Editing a nanobody against UPF0102 protein BHV63_08070

The starting design is a 123-residue nanobody whose three CDR loops settle around the end of a target helix and the loop that follows, with CDR2 reaching neighbouring strands. The target is UPF0102 protein BHV63_08070 from Rikenellaceae, possibly a single domain of it.

Target: MSRTGELGAAGEELAVAWLRAHGFIIMDRNWRMGRYELDIVAARGDRVHFVEVKLRREGGLTRPEEAMTPAKGRALLRAANCYIETCGVMLDCQIDLIAVEYAPDGSTEVRYVPDAVTLRW

Starting design: QVQLVESGGGLVQAGGSLRLSCTASGRTSSIGTVAWFRQAPGKERDRVSAILFSVGYTWYHDSVKGRFTISRDNAKNTVYLQMNSLKPEDTAVYYCAAKLRSRYLDLSGTVYWGQGTQVTVSS

A model of the two together, with the target as the first chain:
Amino acid sequence: MSRTGELGAAGEELAVAWLRAHGFIIMDRNWRMGRYELDIVAARGDRVHFVEVKLRREGGLTRPEEAMTPAKGRALLRAANCYIETCGVMLDCQIDLIAVEYAPDGSTEVRYVPDAVTLRW
Amino acid sequence: QVQLVESGGGLVQAGGSLRLSCTASGRTSSIGTVAWFRQAPGKERDRVSAILFSVGYTWYHDSVKGRFTISRDNAKNTVYLQMNSLKPEDTAVYYCAAKLRSRYLDLSGTVYWGQGTQVTVSS
């Protein structure tokens, strides 16, 4: 695994740990079907959450909602719909963002942005 | 290609219990989610509980949490709703519904409904 892949995998592990600590049940990780990709699929309450994980370094103080480009949002909507149909989901869904922020001293912070992309049904 | 049959409804006094069954036949291996809904006269059909087969995740509406339990018996192709501490407000026709997994990228998953079973809770 490359150094970039190691940092990405570590960031995903922090996101999964955060989700579990906040009552989510993990359904899938790194789900792929054709061109569709989803980082984390998790359930809590009456909802299935499609969680995109984004690594951020200290000094990149862009608001979390600004980190989601329109093109990325559309890709996530298409992937989420594909998951819903191929896995037979009959619960409400939403797309969330988790930003894992690295400080120069190696410390990390996890920021959760619920409903970062509005699903159209 | 999937048929759902509910059973177990009836008349029961407040505080009593009933167990509903939803038995599936046909292409049951394709089921991804089963949910129970209920509809009282003049009201919309509301989701009461659900079970996602992939990881066994269960969900309950707040009005029934702690009183109702959804469970699955794969060998019998049956999903149960155990209803305890029943209240007059639980009176409704109860339906099970199943959403199938799609094998193709055309995203054409189908939801199948049972015929419903009446539950009446008297005071």
């Amino acid at each position: 695994m490359s150094r970039t892949g190691e940092l990405g995998a570590a960031g995903e592990e922090l996101a999964v740990a955060w989700l579990r600590a906040h009552g989510f049940i993990i359904m899938d990780r790194n789900w792929r079907m054709g061109r569709y990709e989803l980082d984390i699929v998790a359930a809590r309450g009456d909802r299935v959450h499609f969680v995109e994980v984004k690594l951020r370094r200290e000094g990149g103080l862009t608001r979390p909602e600004e980190a989601m480009t329109p093109a990325k949002g559309r890709a996530l909507l298409r992937a989420a719909n594909c998951y819903i149909e191929t896995c037979g989901v009959m619960l409400d869904c939403q797309i969330d963002l988790i930003a894992v922020e690295y400080a120069p001293d190696g410390s990390t912070e996890v920021r959760y942005v619920p409903d970062a992309v509005t699903l159209r049904w | 290609q999937v048929q759902l049959v509910e059973s177990g409804g009836g008349l029961v006094q407040a505080g009593g219990s009933l167990r509903l069954s939803c038995t599936a036949s046909g292409r049951t291996s394709s089921i991804g989610t089963v949910a129970w809904f209920r509809q009282a006269p003049g009201k919309e059909r509301d989701r009461v509980s659900a079970i996602l087969f992939s990881v066994g995740y269960t969900w309950y509406h707040d009005s029934v949490k702690g009183r109702f339990t959804i469970s699955r018996d794969n060998a019998k192709n049956t999903v149960y709703l155990q209803m305890n501490s029943l209240k007059p407000e639980d009176t409704a026709v109860y339906y099970c519904a199943a959403k199938l997994r799609s094998r193709y990228l055309d995203l054409s998953g189908t939801v199948y409904w049972g015929q419903g079973t009446q539950v009446t809770v008297s005071s």

Numbering is sequential along each chain, not an antibody scheme. The complexes are computer models, and every binding outcome is a prediction drawn from them, not a measurement. Each design is made from the best design so far and compared with it.

1. What do G32F, L52F and Y57I do together? Result: Predicted affinity decreases sharply, and no reliable pose emerges. Binder Gly32 only grazed target Cys87 and Gly88, Leu52 lay against Met27 and Leu91, and Tyr57 covered Ile25, Ala43, Arg44 and Leu91 while hydrogen-bonding to the Gly45 backbone. Isoleucine cannot supply tyrosine's hydroxyl, and the phenylalanines may crowd their sites, but the effects cannot be separated.

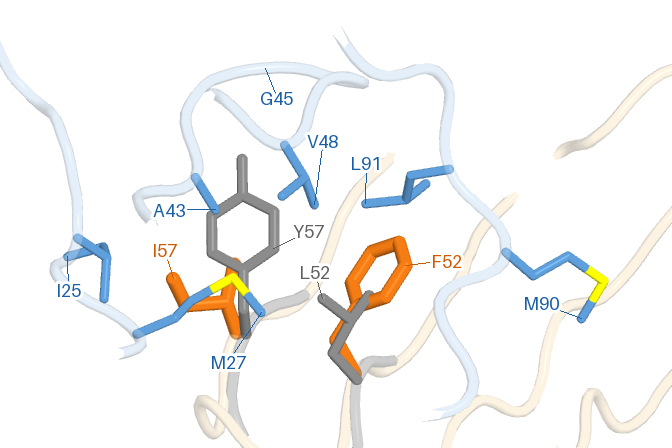
Y57I and L52F on the earlier pose near target Ile25, Met27 and Leu91, with old side chains gray, new ones orange and target residues blue. Throughout, dashed lines are the polar contacts of just the one model drawn; the text follows the consensus of the predictions, so the two can differ.

2. How does the design fare with G32S, Y57F, K99R and L107V? Result: It comes out far behind in the prediction, in a different pose. Binder Lys99 had a salt bridge with target Glu85; Arg99 instead pairs with Asp92 and Asp115, close to the like-charged target Arg47. Binder Ser32 hydrogen-bonds to that arginine, Phe57 meets target Arg44 and Tyr112, and Val107 meets Leu77. These new contacts evidently do not make up for the original ones.

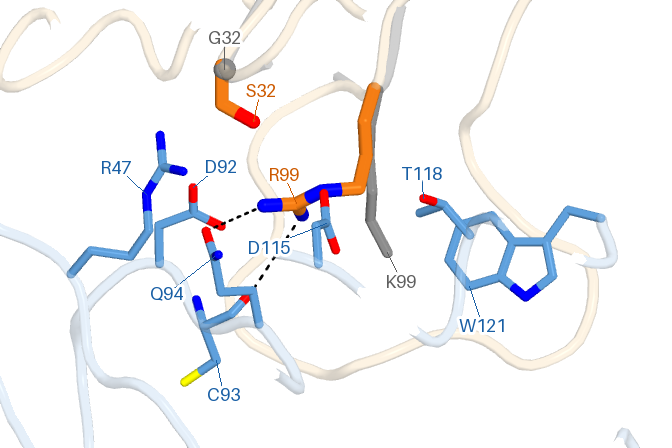
K99R and G32S, with the old binder laid onto the new pose, near target Arg47, Asp92 and Asp115.

3. What follows from V34N in CDR1? Result: This edit is expected to reduce affinity greatly. Binder Val34 only brushed target Met90, and Asn34 makes no lasting contact, which hardly explains the loss. This position usually faces a nanobody's core, so a polar group may unsettle the loop's support.

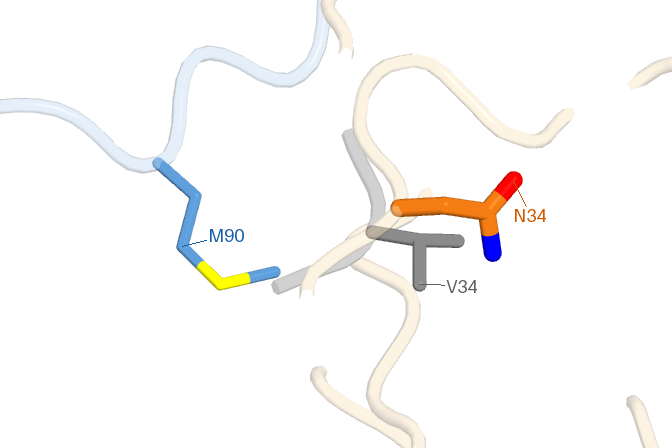
V34N beside target Met90.

4. What happens with Y57G, R101D and S102H? Result: The design falls far behind in the prediction, without a dependable pose. Glycine removes the binder's broadly packed Tyr57 ring. In CDR3, Arg101 rested on target Thr86 and Cys87, and Ser102 shared a backbone hydrogen bond with Glu85. Aspartate near that glutamate could add repulsion, though no edit is isolated.

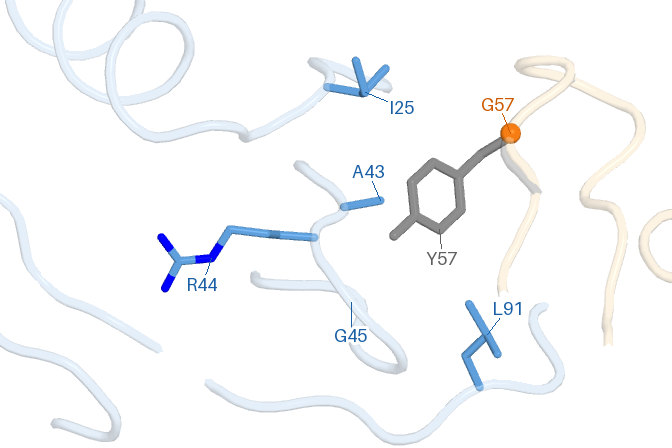
Y57G on the earlier pose, near target Ile25, Ala43, Arg44 and Gly45.

5. What is the effect of T33S, V55A and W59R? Result: Predicted affinity decreases steeply, and the placement is uncertain. Binder Thr33 hydrogen-bonded to the backbone of target Gly88 and Met90 and packed against Met90; Val55 touched Met27, and Trp59 covered Gly45 and Asp46. Each edit gives up nonpolar surface, a plausible shared cost.

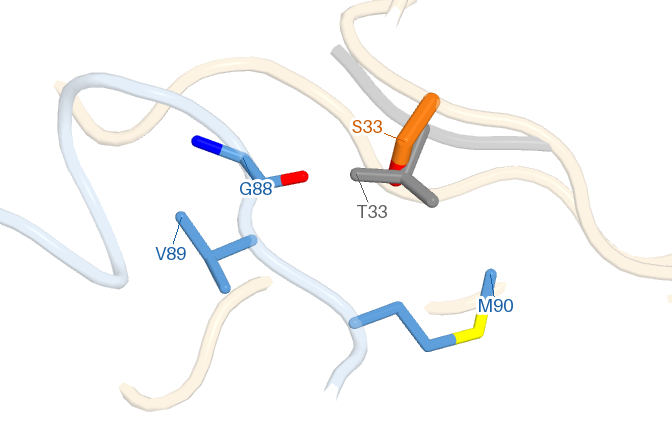
T33S on the earlier pose, beside target Gly88, Val89 and Met90.

6. Where do A97Y, R101N and S102Y leave the design? Result: Far behind in the prediction, with no trustworthy pose. Binder Ala97 sat against target Met90, while Arg101 and Ser102 lined the helix end. Two large rings may not fit where small residues approached so closely, but the shortened residue 101 could also contribute.

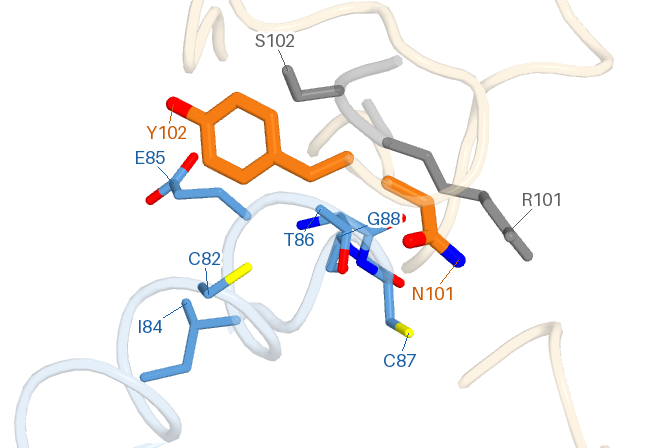
R101N and S102Y on the earlier pose, near target Glu85, Thr86 and Cys87.

7. How do L100S, R101S, S102Y and L105F play out in CDR3? Result: Together they are expected to reduce affinity greatly, and the pose is unresolved. Binder Leu100 only skimmed target Glu85 and Gly88, as Leu105 did Cys82. The firmer contacts belonged to Arg101 and Ser102, so changing those may matter more, as may reshaping the loop.

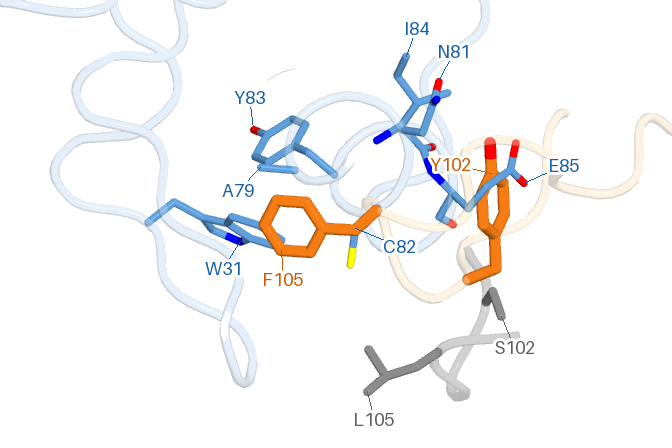
L105F and S102Y on the earlier pose, near target Cys82, Tyr83 and Glu85.

8. What does Y57P do by itself? Result: Predicted affinity decreases heavily, leaving no credible pose. Proline offers neither the ring that spread over target Ile25, Ala43, Arg44 and Leu91 nor the hydroxyl to reach Gly45. It may also distort the binder's CDR2 backbone.

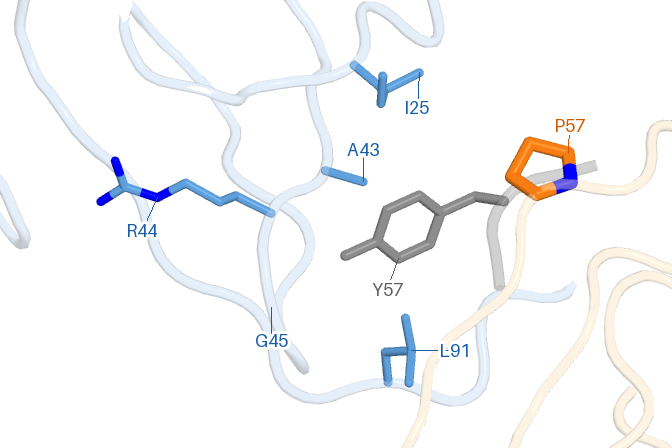
Y57P on the earlier pose, near target Ile25, Ala43, Gly45 and Leu91.

9. And T33R by itself? Result: The design comes out far behind in the prediction and finds no reliable placement. Binder Thr33 fitted against the target's Gly88 to Met90 loop through both hydrogen bonds and packing. A long, charged arginine probably cannot reproduce that close fit.

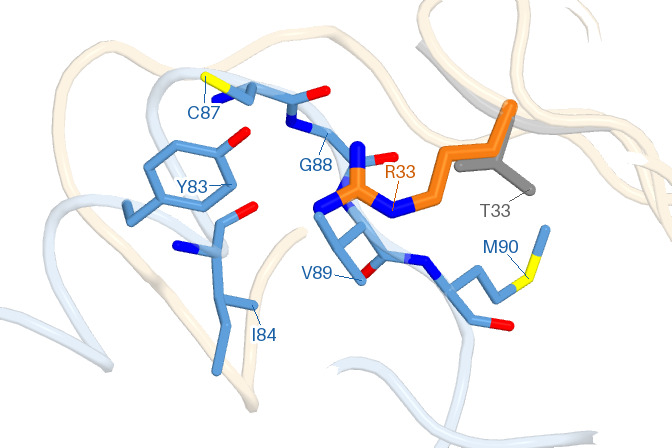
T33R on the earlier pose, beside target Gly88, Val89 and Met90.

10. What comes of R101Q? Result: Predicted affinity is essentially unchanged, and the starting design stays. Binder Gln101 rests on target Thr86 and Cys87 as arginine did, and binder Ala35 gains contact with Met90. A positive charge therefore seems dispensable at 101.

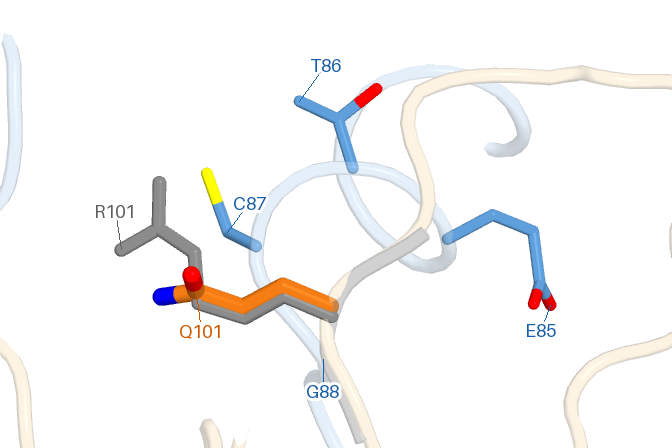
R101Q beside target Glu85, Thr86 and Cys87.

11. What comes of R101K? Result: Predicted affinity increases, making this the best design so far. Binder Lys101 touches the same target Thr86 and Cys87, so the contacts do not explain the gain. Arginine, glutamine and lysine all have methylene groups that could lie on the helix end; lysine's slim chain may simply fit best.

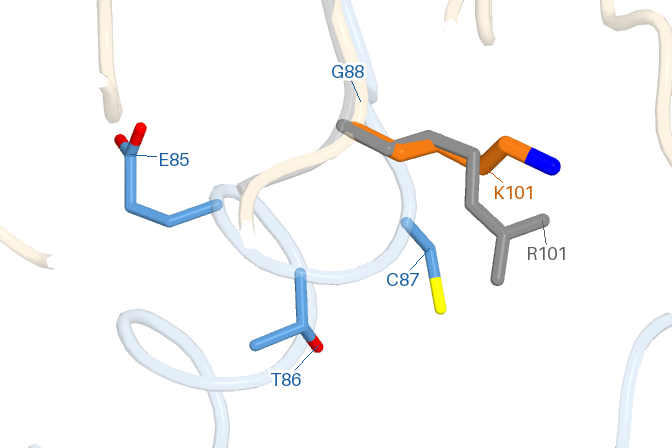
R101K beside target Glu85, Thr86 and Cys87.

12. How does the Lys101 design respond to T33H, L52F, S54R and V55I? Result: It drops far behind in the prediction, lacking a dependable pose. Binder Leu52 and Val55 packed against target Met27, which Ser54 only grazed, and Thr33 held the Gly88 loop. All four replacements are larger, so crowding is plausible.

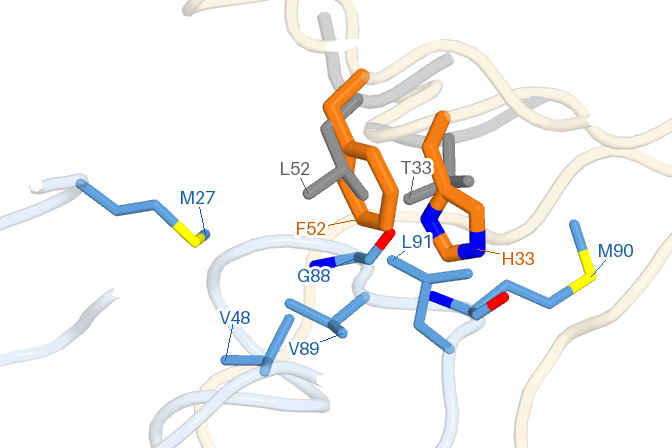
T33H and L52F on the earlier pose, near target Met27, Gly88, Met90 and Leu91.

13. What does V34D do? Result: A large decrease in affinity is predicted, with no settled pose. Binder Val34's faint contact with target Met90 again explains little. Since asparagine and aspartate both fare badly, the position probably needs a nonpolar side chain to support the binder's fold.

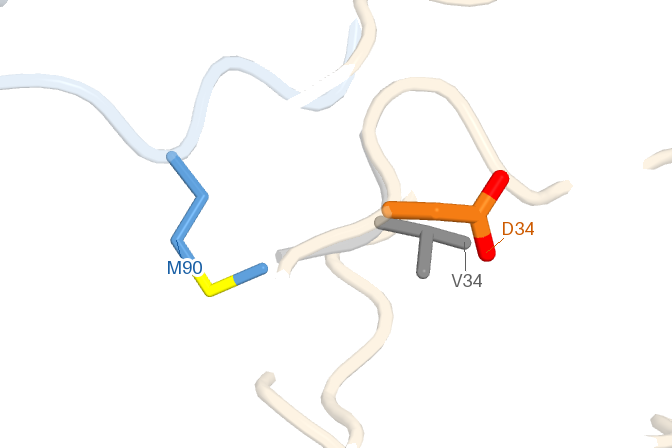
V34D on the earlier pose, beside target Met90.

14. What about T33Q, A35G and S102N? Result: These edits are expected to reduce affinity severely, and the pose is uncertain. Glutamine lengthens the binder's closely fitted Thr33, glycine removes the Ala35 methyl near target Met90, and asparagine enlarges Ser102 beside Glu85. Position 33 is a suspect, given T33R, but is not isolated here.

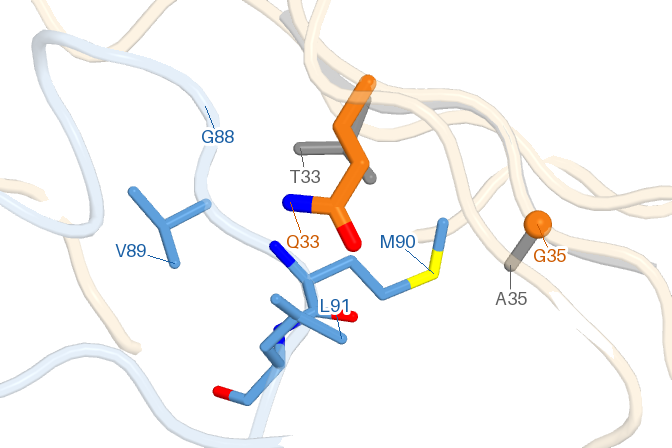
T33Q and A35G on the earlier pose, near target Gly88, Met90 and Leu91.

15. How do L52I, S102A, L107E and T110P fare? Result: The design comes out ahead in the prediction, and all four edits are carried forward. Binder Ile52 keeps leucine's nonpolar contacts with target Met27 and Leu91. Ala102 retains the backbone hydrogen bond to Glu85 and now packs against it too. Leu107 had no lasting contact in the Lys101 design; Glu107 just brushes Glu85, and residue 110 stays clear of the target.

Elsewhere, binder Asp106 gains a salt bridge with target Arg35 and a hydrogen bond to Tyr36, while binder Val111 leaves Met90. CDR3 may have shifted, but no single edit can take the credit.

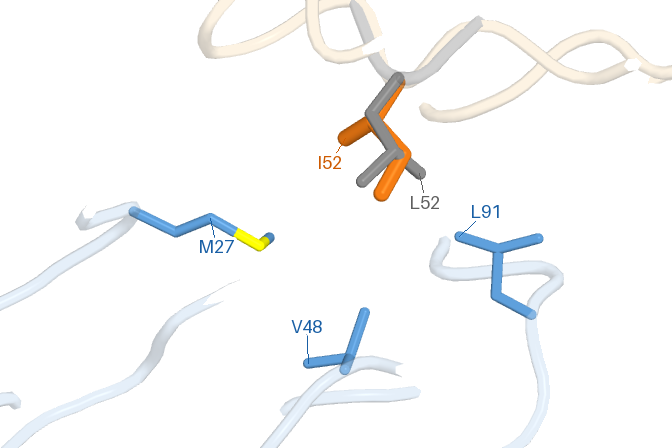
L52I beside target Met27, Val48 and Leu91.

16. What do L100W, S108K and G109S do to that design? Result: Predicted affinity increases, and this becomes the best design so far. Binder Trp100, like leucine, only skims target Glu85 and Gly88. Lys108 packs against Glu85, which serine hardly reached, and Ser109 keeps glycine's backbone hydrogen bond to it.

Binder Lys99 adds packing on Glu85, and Ala35 and Val111 meet Met90, while Thr33 loses its hydrogen bond to Met90 and Tyr57 leaves Leu91. Closer enclosure of Glu85 and Met90 may explain the combined gain.

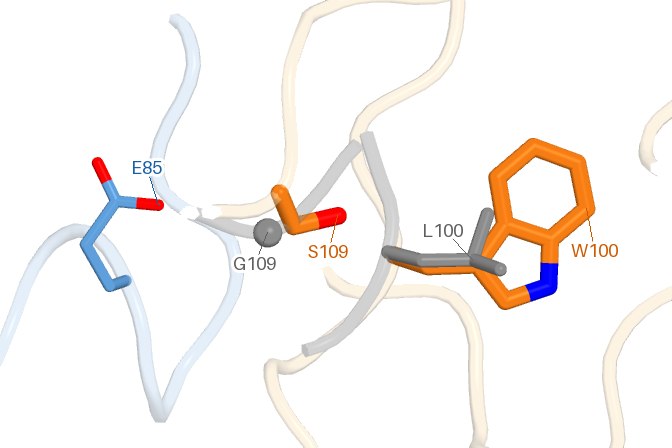
L100W and G109S near target Glu85.

17. What follows from T33K, V55F, Y57P and L105I? Result: The design lands far behind in the prediction, with no reliable pose. Binder Thr33 still held target Gly88 and Met90, Val55 touched Met27, Tyr57 reached Gly45, and Leu105 had come to rest on target Met33 and Tyr36. Y57P was damaging alone, and lysine at 33 resembles the unfavorable arginine, so this says little about the other edits.

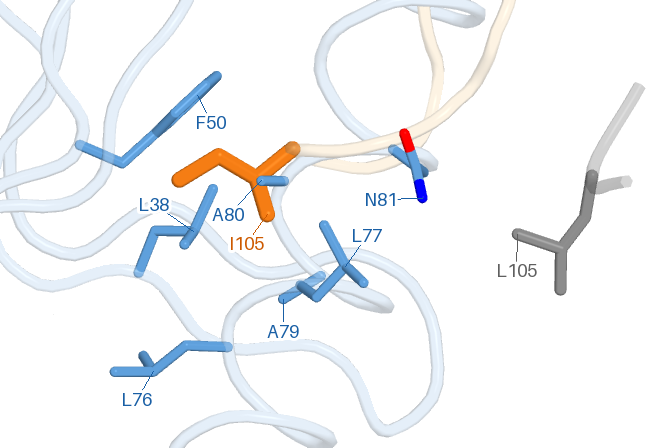
L105I on the earlier pose, with target Leu76, Leu77, Ala80 and Asn81.

The best overall is design 16, carrying L52I, L100W, R101K, S102A, L107E, S108K, G109S and T110P. It comes out far ahead of the start in the prediction, with a confidently modelled interface.

Final design: QVQLVESGGGLVQAGGSLRLSCTASGRTSSIGTVAWFRQAPGKERDRVSAIIFSVGYTWYHDSVKGRFTISRDNAKNTVYLQMNSLKPEDTAVYYCAAKWKARYLDEKSPVYWGQGTQVTVSS

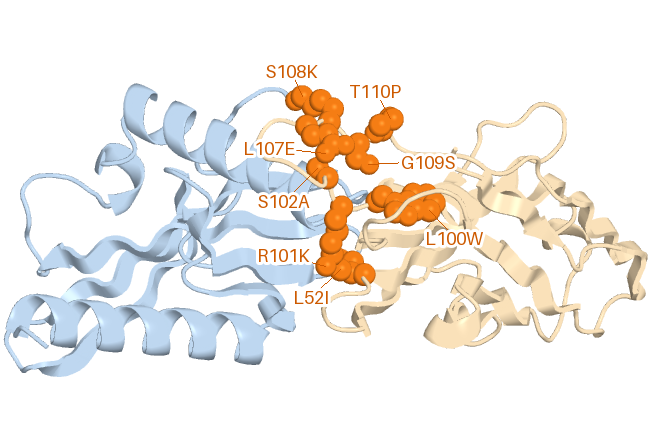
The final complex, with the target pale blue, the binder pale orange and side chains that differ from the start as orange spheres.

The predictions favor a binder that surrounds target Glu85 and Met90. At Glu85, binder Lys99 supplies a salt bridge, Lys108 adds packing, and small residues at 102 and 109 make backbone hydrogen bonds. Lysine is the preferred residue tried at 101, against target Thr86 and Cys87. Around Met90, compact Thr33 hydrogen-bonds to the Gly88 backbone, while binder Ala35, Phe37, Ala97 and Val111 provide nonpolar contact.

In CDR2, the favored arrangement places aliphatic residues at 52 and 55 against target Met27, tyrosine at 57 across Ile25, Ala43 and Arg44, and tryptophan at 59 over Gly45 and Asp46. The clearest things to avoid are arginine at binder position 33, asparagine or aspartate at 34, and proline at 57. Bulky residues at 52, 97 and 102 also look unfavorable, though they appear only alongside other edits.